Substitutions in a minibinder against a bacteriocin immunity protein from Ligilactobacillus

Target sequence: MKSRKEIARLANELTQALEQSTDDKVFLKIVAYGKDALDKRQIAPQIIMEKMVTASYEAVLRGKGKIKMSAETLVIVKQMEELSRTRSILPFRRYDPWD

Starting binder sequence: SESDKIFLKSPKEIANDPELLDQLLKKAREDMKKLEKYMDKNAAELYLFVLKQFGDIIERNKKDKSPEMRKLIKDFYEFLKYVSEELKKAAAAQ

Every structure and outcome here is a computer prediction, and none was measured in an experiment.

1. F79I/Y82L was predicted to bind far more weakly than the starting design, which remained the running best. In the binder's helix 5, F79 had rested against target V60 and L61, while Y82 lay along target K64 and G65 and hydrogen-bonded to K68. The variant could not be placed reliably on the target. Both substitutions exchanged a ring for a smaller aliphatic side chain, which plausibly covered less surface, and leucine had no hydroxyl to offer K68.

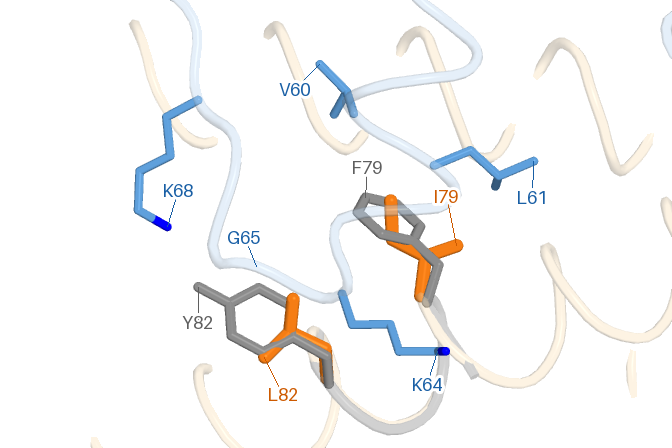
F79I/Y82L laid onto the earlier pose near target V60, L61, K64, G65 and K68, with old side chains gray, new ones orange and target residues blue. Here and below, any dashes link polar atoms that lie close in one sampled model; the text goes by what most predictions agree on, which may be fewer bonds.

2. With N42Q/E45T/L72M/Y82R, predicted affinity fell sharply. In helix 4, binder N42 had hydrogen-bonded to the backbone of target M69, and E45 had formed a salt bridge with target K78. Threonine lacked the charge for that bridge, and arginine at 82 would have brought positive charge toward target K64 and K68. Either could have hurt, but the variant's pose was too uncertain to show new contacts.

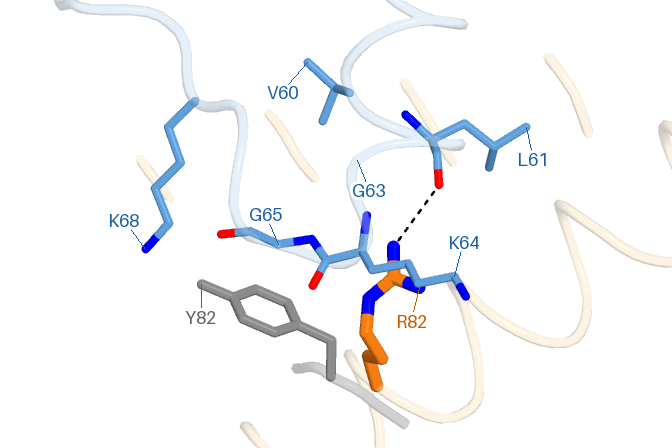
Y82R beside target K64, G65 and K68.

3. N42A/E68K/K71E/F79Y left predicted affinity about level and was not carried forward. Alanine gave up the contacts of binder N42 with target M69 and A71, while K71E removed a positive charge near target R62 without forming a salt bridge. Binder position 68 stayed out of contact, and Y79 met target V60 and L61 as phenylalanine had. Losses and gains may have cancelled, or each may have been small.

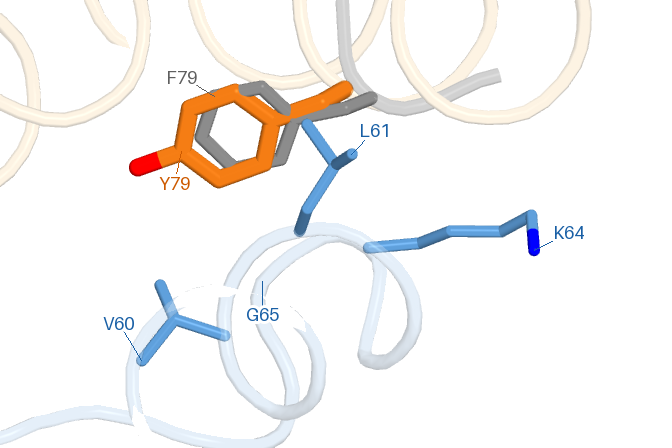
F79Y near target V60, L61, K64 and G65.

4. K71E/Y82S came out behind in the prediction. Serine hydrogen-bonded to the backbone of target K64, and binder E86 gained a salt bridge with target K68, but the tyrosine's contact along K64 and G65 was gone. Because K71E had also been part of the neutral trial 3, Y82S was the likelier cause. New polar contacts apparently did not replace a broad ring lying against this loop.

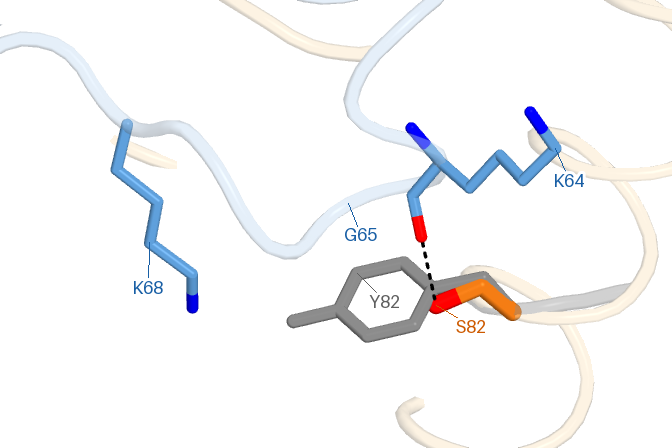
Y82S with target K64, G65 and K68.

5. N61M/K71Q was expected to reduce affinity, and it gave no dependable placement on the target. Binder N61 had made no lasting contact, and glutamine at 71 should have relieved any repulsion from target R62. The known contacts did not explain this result.

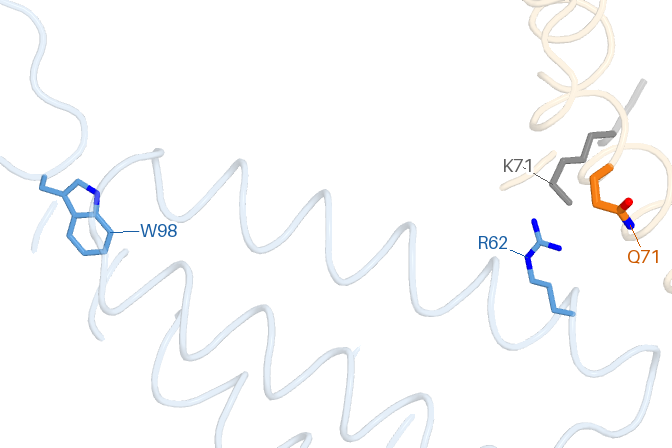
K71Q near target R62 and W98.

6. N42Q/K71W fell far behind in the prediction, with its binding position unresolved. Glutamine kept the amide of binder N42 but held it one carbon farther out, perhaps a poor reach for the backbone of target M69. Losing that hydrogen bond had been tolerated in trial 3, however, so added bulk at 42 or 71 was also a possible cause.

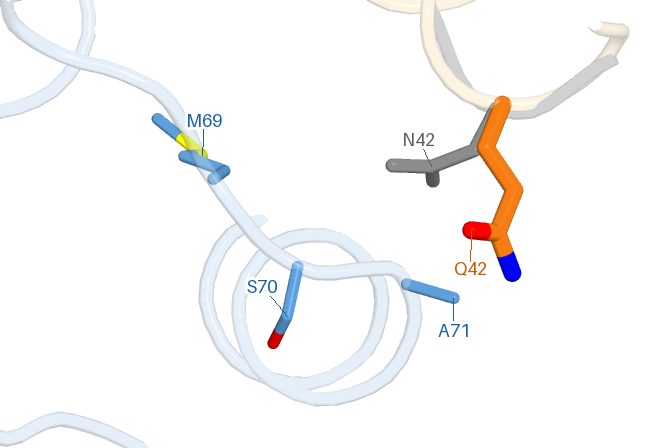
N42Q laid onto the earlier pose beside target M69, S70 and A71.

7. For E68D/D75E/F79L/Y82F, predicted affinity dropped steeply. Binder D75 had touched target L61 and formed a salt bridge with R62, and glutamate preserved its charge but lengthened its reach. F79L removed the ring over target V60 and L61, and Y82F removed the hydroxyl that had bonded to target K68. Each substitution was chemically conservative, yet together they left no well-defined complex.

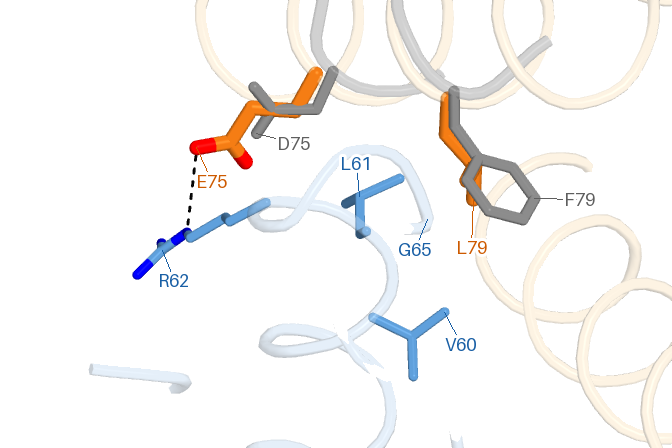
D75E and F79L near target V60, L61, R62 and G65.

8. Q53M/E68K/K71L/D75G was predicted to bind much more weakly, and its pose was unreliable. Of these four binder residues, only D75 had made steady favorable contacts, with target L61 and R62. Glycine left no side chain to meet them and tends to destabilize a helix, making it a reasonable suspect, though it was not tested alone.

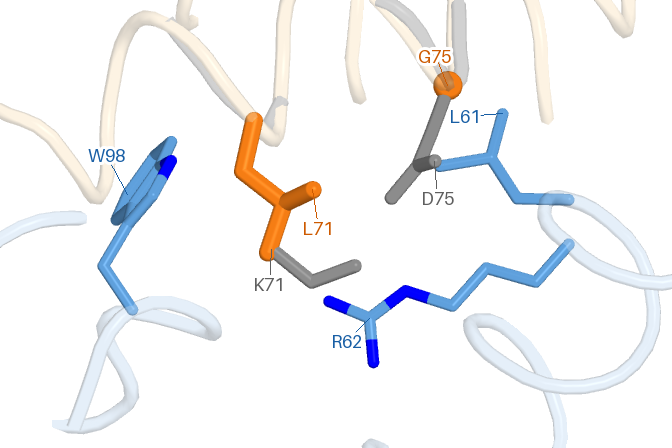
D75G and K71L laid onto the earlier pose near target L61, R62 and W98.

9. V50I/N61I/E68W/F76V was expected to reduce affinity greatly. Binder V50 had sat against target V60 and L61, where the extra carbon of isoleucine may have caused crowding. F76 had only grazed target L61, but shrinking it could have disturbed the binder's own core. With no trustworthy pose for the variant, these remained guesses.

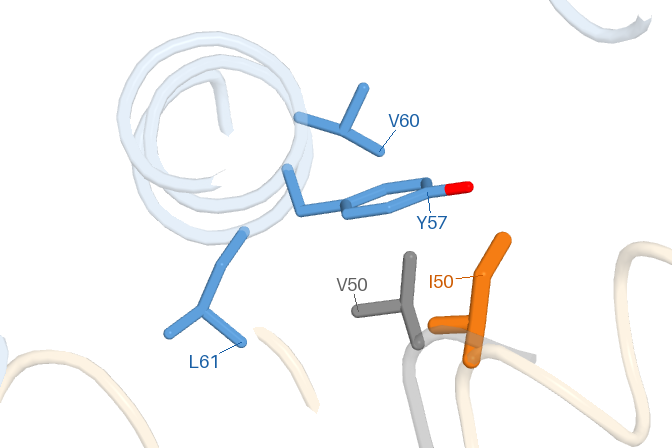
V50I laid onto the earlier pose by target Y57, V60 and L61.

10. E45D/F76A came out far behind in the prediction and did not settle convincingly on the target. Binder E45 had lain against target L74 while pairing with K78, and the shorter aspartate might have struggled to do both. This was also the second large loss involving a smaller residue at binder position 76, consistent with a structural role for that ring.

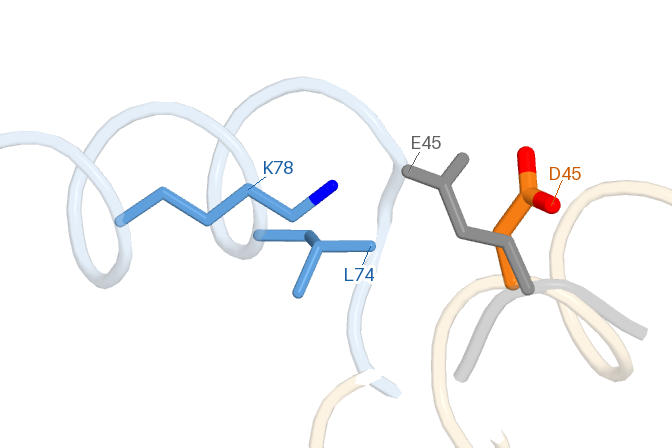
E45D with target L74 and K78.

11. Predicted affinity fell with F54Y/L72M/F79Y/Y82F. In helix 4, binder Y54 kept contact with target Y57 and L61 but no longer touched E58. F82 still covered target K64 and G65 but could not hydrogen-bond to K68. M72 lost a marginal contact with target L61, Y79 kept its partners, and binder N42 let go of target M69 and A71. The decline may have been the sum of these small losses.

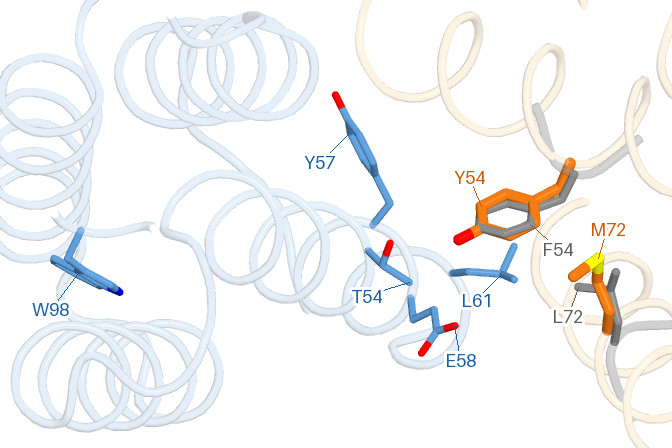
F54Y and L72M near target T54, Y57, E58, L61 and W98.

12. D64Q/E78Y/F79Y/Y82W was predicted to bind more weakly, in an uncertain orientation. Binder D64, in a loop, had not engaged the target, whereas binder E78 and Y82 had both touched target K64. The substitutions removed a negative charge beside that lysine and enlarged both of those side chains. Aromatic bulk alone did not appear to suit this part of the target.

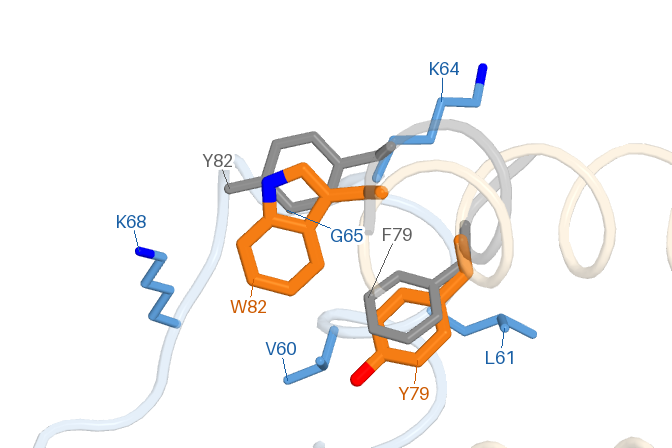
Y82W and F79Y by target V60, L61, K64, G65 and K68.

13. E45I/I57V/D75H/Y82D brought a large fall in predicted affinity, and no credible pose emerged. It removed the acidic partners of target K78 and R62, at binder positions 45 and 75, along with the ring at 82. Aspartate at 82 might have complemented the nearby target lysines, but any such benefit did not rescue the combination.

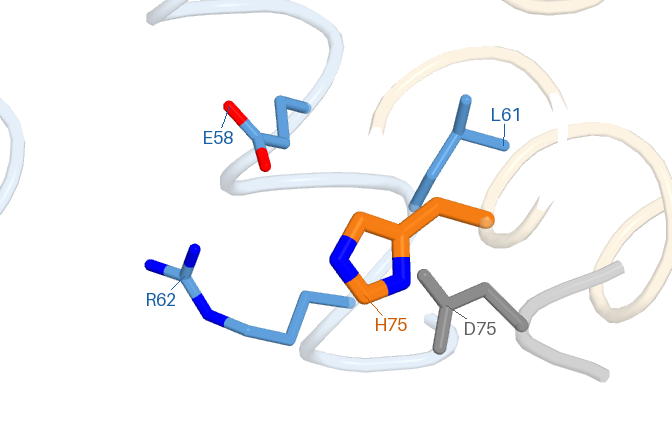
D75H near target E58, L61 and R62.

14. L46P/F54Y/E68G/L72A was expected to reduce affinity severely, and the complex was poorly defined. Binder L46 had fitted against a hydrophobic patch formed by target V60, M69 and L74. Proline lacks the backbone NH needed for helical hydrogen bonding, so it could have distorted helix 4 as well as uncovering the patch. The other three substitutions may have contributed.

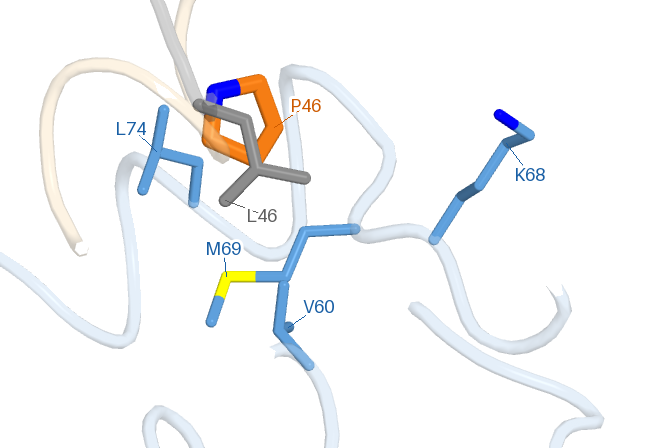
L46P with target V60, K68, M69 and L74.

15. Q53H/D75Y was predicted to bind more tightly and became the running best. Binder Q53 had made no steady contact, but histidine hydrogen-bonded to target T54 and touched both T54 and Y57. Y75 gave up the salt bridge with target R62 while keeping contact with L61 and R62, where a ring could cover the leucine and the arginine's long side chain. Binder V50 also reached target Y57, although Y82 lost its hydrogen bond to target K68 in this structure. Broader contact plausibly outweighed those losses, but the two substitutions were not tested separately.

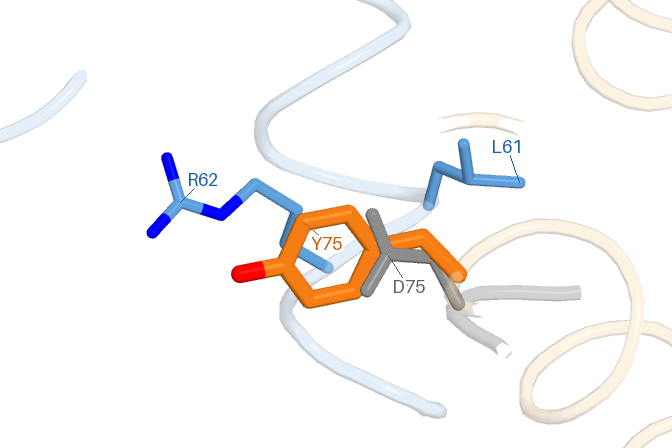
D75Y beside target L61 and R62.

16. P18I/A28W/F49R/F79Y, added to Q53H/D75Y, came out far ahead in the prediction and became the running best. Like the phenylalanine before it, binder R49 lay against target Y57 and K78, and it added a salt bridge with target E81 despite the like charge of K78 nearby. Y79 stayed on target V60 and L61, while binder Y47 lost a hydrogen bond to target K68. I18 and W28, in helix 3, made no lasting target contact, though they could have acted through the binder's fold. The new salt bridge was the most visible explanation, but F49R was not isolated.

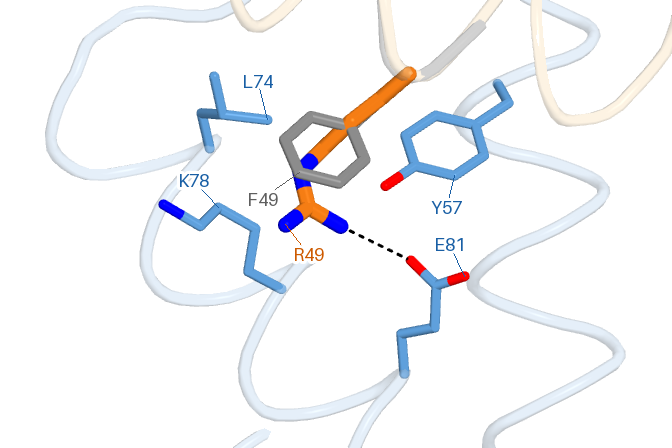
F49R with target Y57, L74, K78 and E81.

17. With L46S/E78K, predicted affinity declined from the running best, which was retained. Binder L46 had contacted target V60, K68, M69 and L74, whereas the small, polar serine only brushed M69 and L74. Binder E78 had formed a salt bridge with target K64 in the running best, and lysine replaced it with a pairing of like charges. Both the thinner hydrophobic contact and the charge reversal could have contributed.

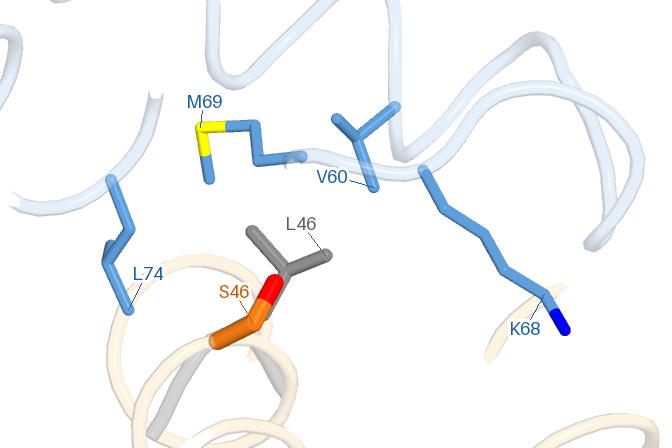
L46S near target V60, K68, M69 and L74.

18. R49D/F54A was predicted to bind far more weakly. Binder D49 still touched target Y57 and formed a salt bridge with K78, but the bridge to E81 was lost. Binder F54 had spanned target T54, Y57, E58 and L61, of which alanine reached only L61. Hydrogen bonds from binder N42, H53 and Y75 also disappeared, suggesting that the fit had loosened across the interface. A better charge match with target K78 was not enough to compensate.

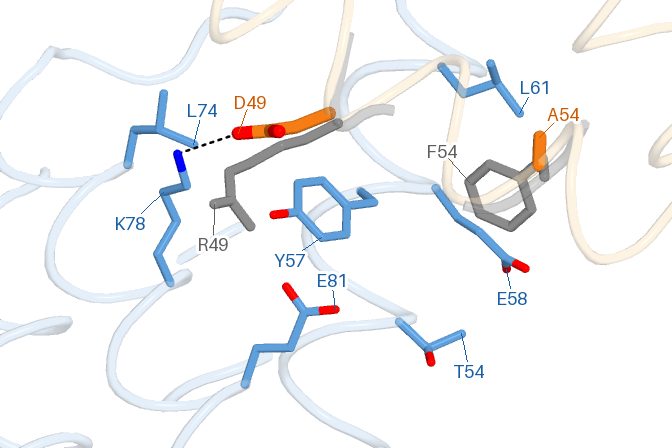
R49D/F54A with target T54, Y57, E58, L61, K78 and E81.

19. Y75W/E78Y/Y79Q/Y82E came out far behind in the prediction and was not kept. These four helix 5 positions had held the target's V60, L61, R62, K64, G65 and K68, and none retained a steady contact. The binder shifted to another pose, with its I6 against target K51 and its K9 paired with target E58. Helix 4 lost contacts from L46, V50 and H53, suggesting that helix 5 had helped keep it in place.

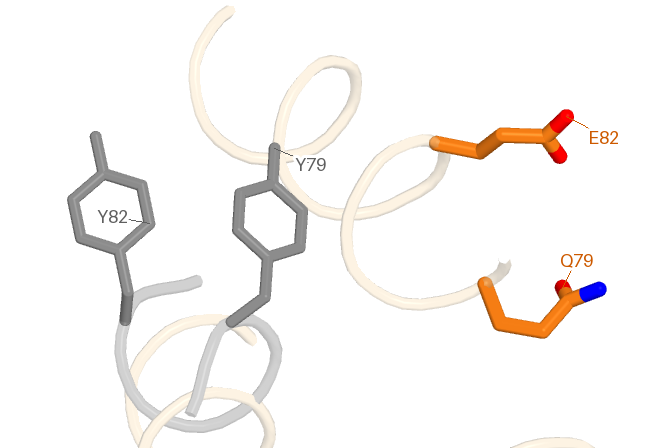
Y79Q and Y82E, with the earlier binder laid onto the new pose and no target residue close enough to draw.

The overall best was the design from trial 16, carrying P18I/A28W/F49R/Q53H/D75Y/F79Y. It was predicted to bind far more tightly than the starting design, with a confidently modelled interface.

Final binder sequence: SESDKIFLKSPKEIANDIELLDQLLKKWREDMKKLEKYMDKNAAELYLRVLKHFGDIIERNKKDKSPEMRKLIKYFYEYLKYVSEELKKAAAAQ

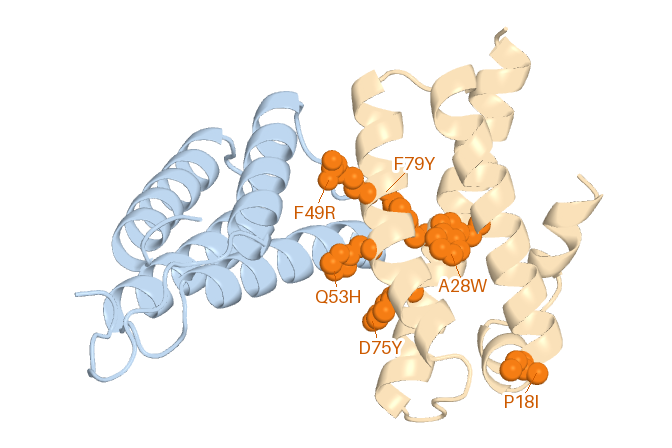
The whole final complex, with the target pale blue, the binder pale orange and side chains that differ from the start shown as orange spheres.

The predictions favored a binder that covered the target's Y57, V60, L61, M69 and L74 with hydrophobic side chains and surrounded them with matched polar contacts. In helix 4, that meant leucine at 46, valine at 50 and phenylalanine at 54. Around them, binder H53 hydrogen-bonded to target T54, E45 paired with target K78, and the long, positive R49 lay along target Y57 and paired with E81. Binder N42 bonded to the backbone of target M69 but appeared less essential.

In helix 5, the predictions favored tyrosine at 75 against target L61 and R62, phenylalanine or tyrosine at 79 over target V60 and L61, and an acidic residue at 78 facing target K64. Tyrosine at 82 supplied a ring for target K64 and G65 and a hydroxyl for K68, and every variant that replaced it came out behind.

The predictions went against shrinking binder residues 46, 54, 76, 79 or 82, putting proline or glycine into the contact helices, removing the acid at 45, and placing positive charge at 78 or 82 beside the target's lysines. Because every trial combined substitutions, these preferences were inferences from patterns, with no single position tested on its own.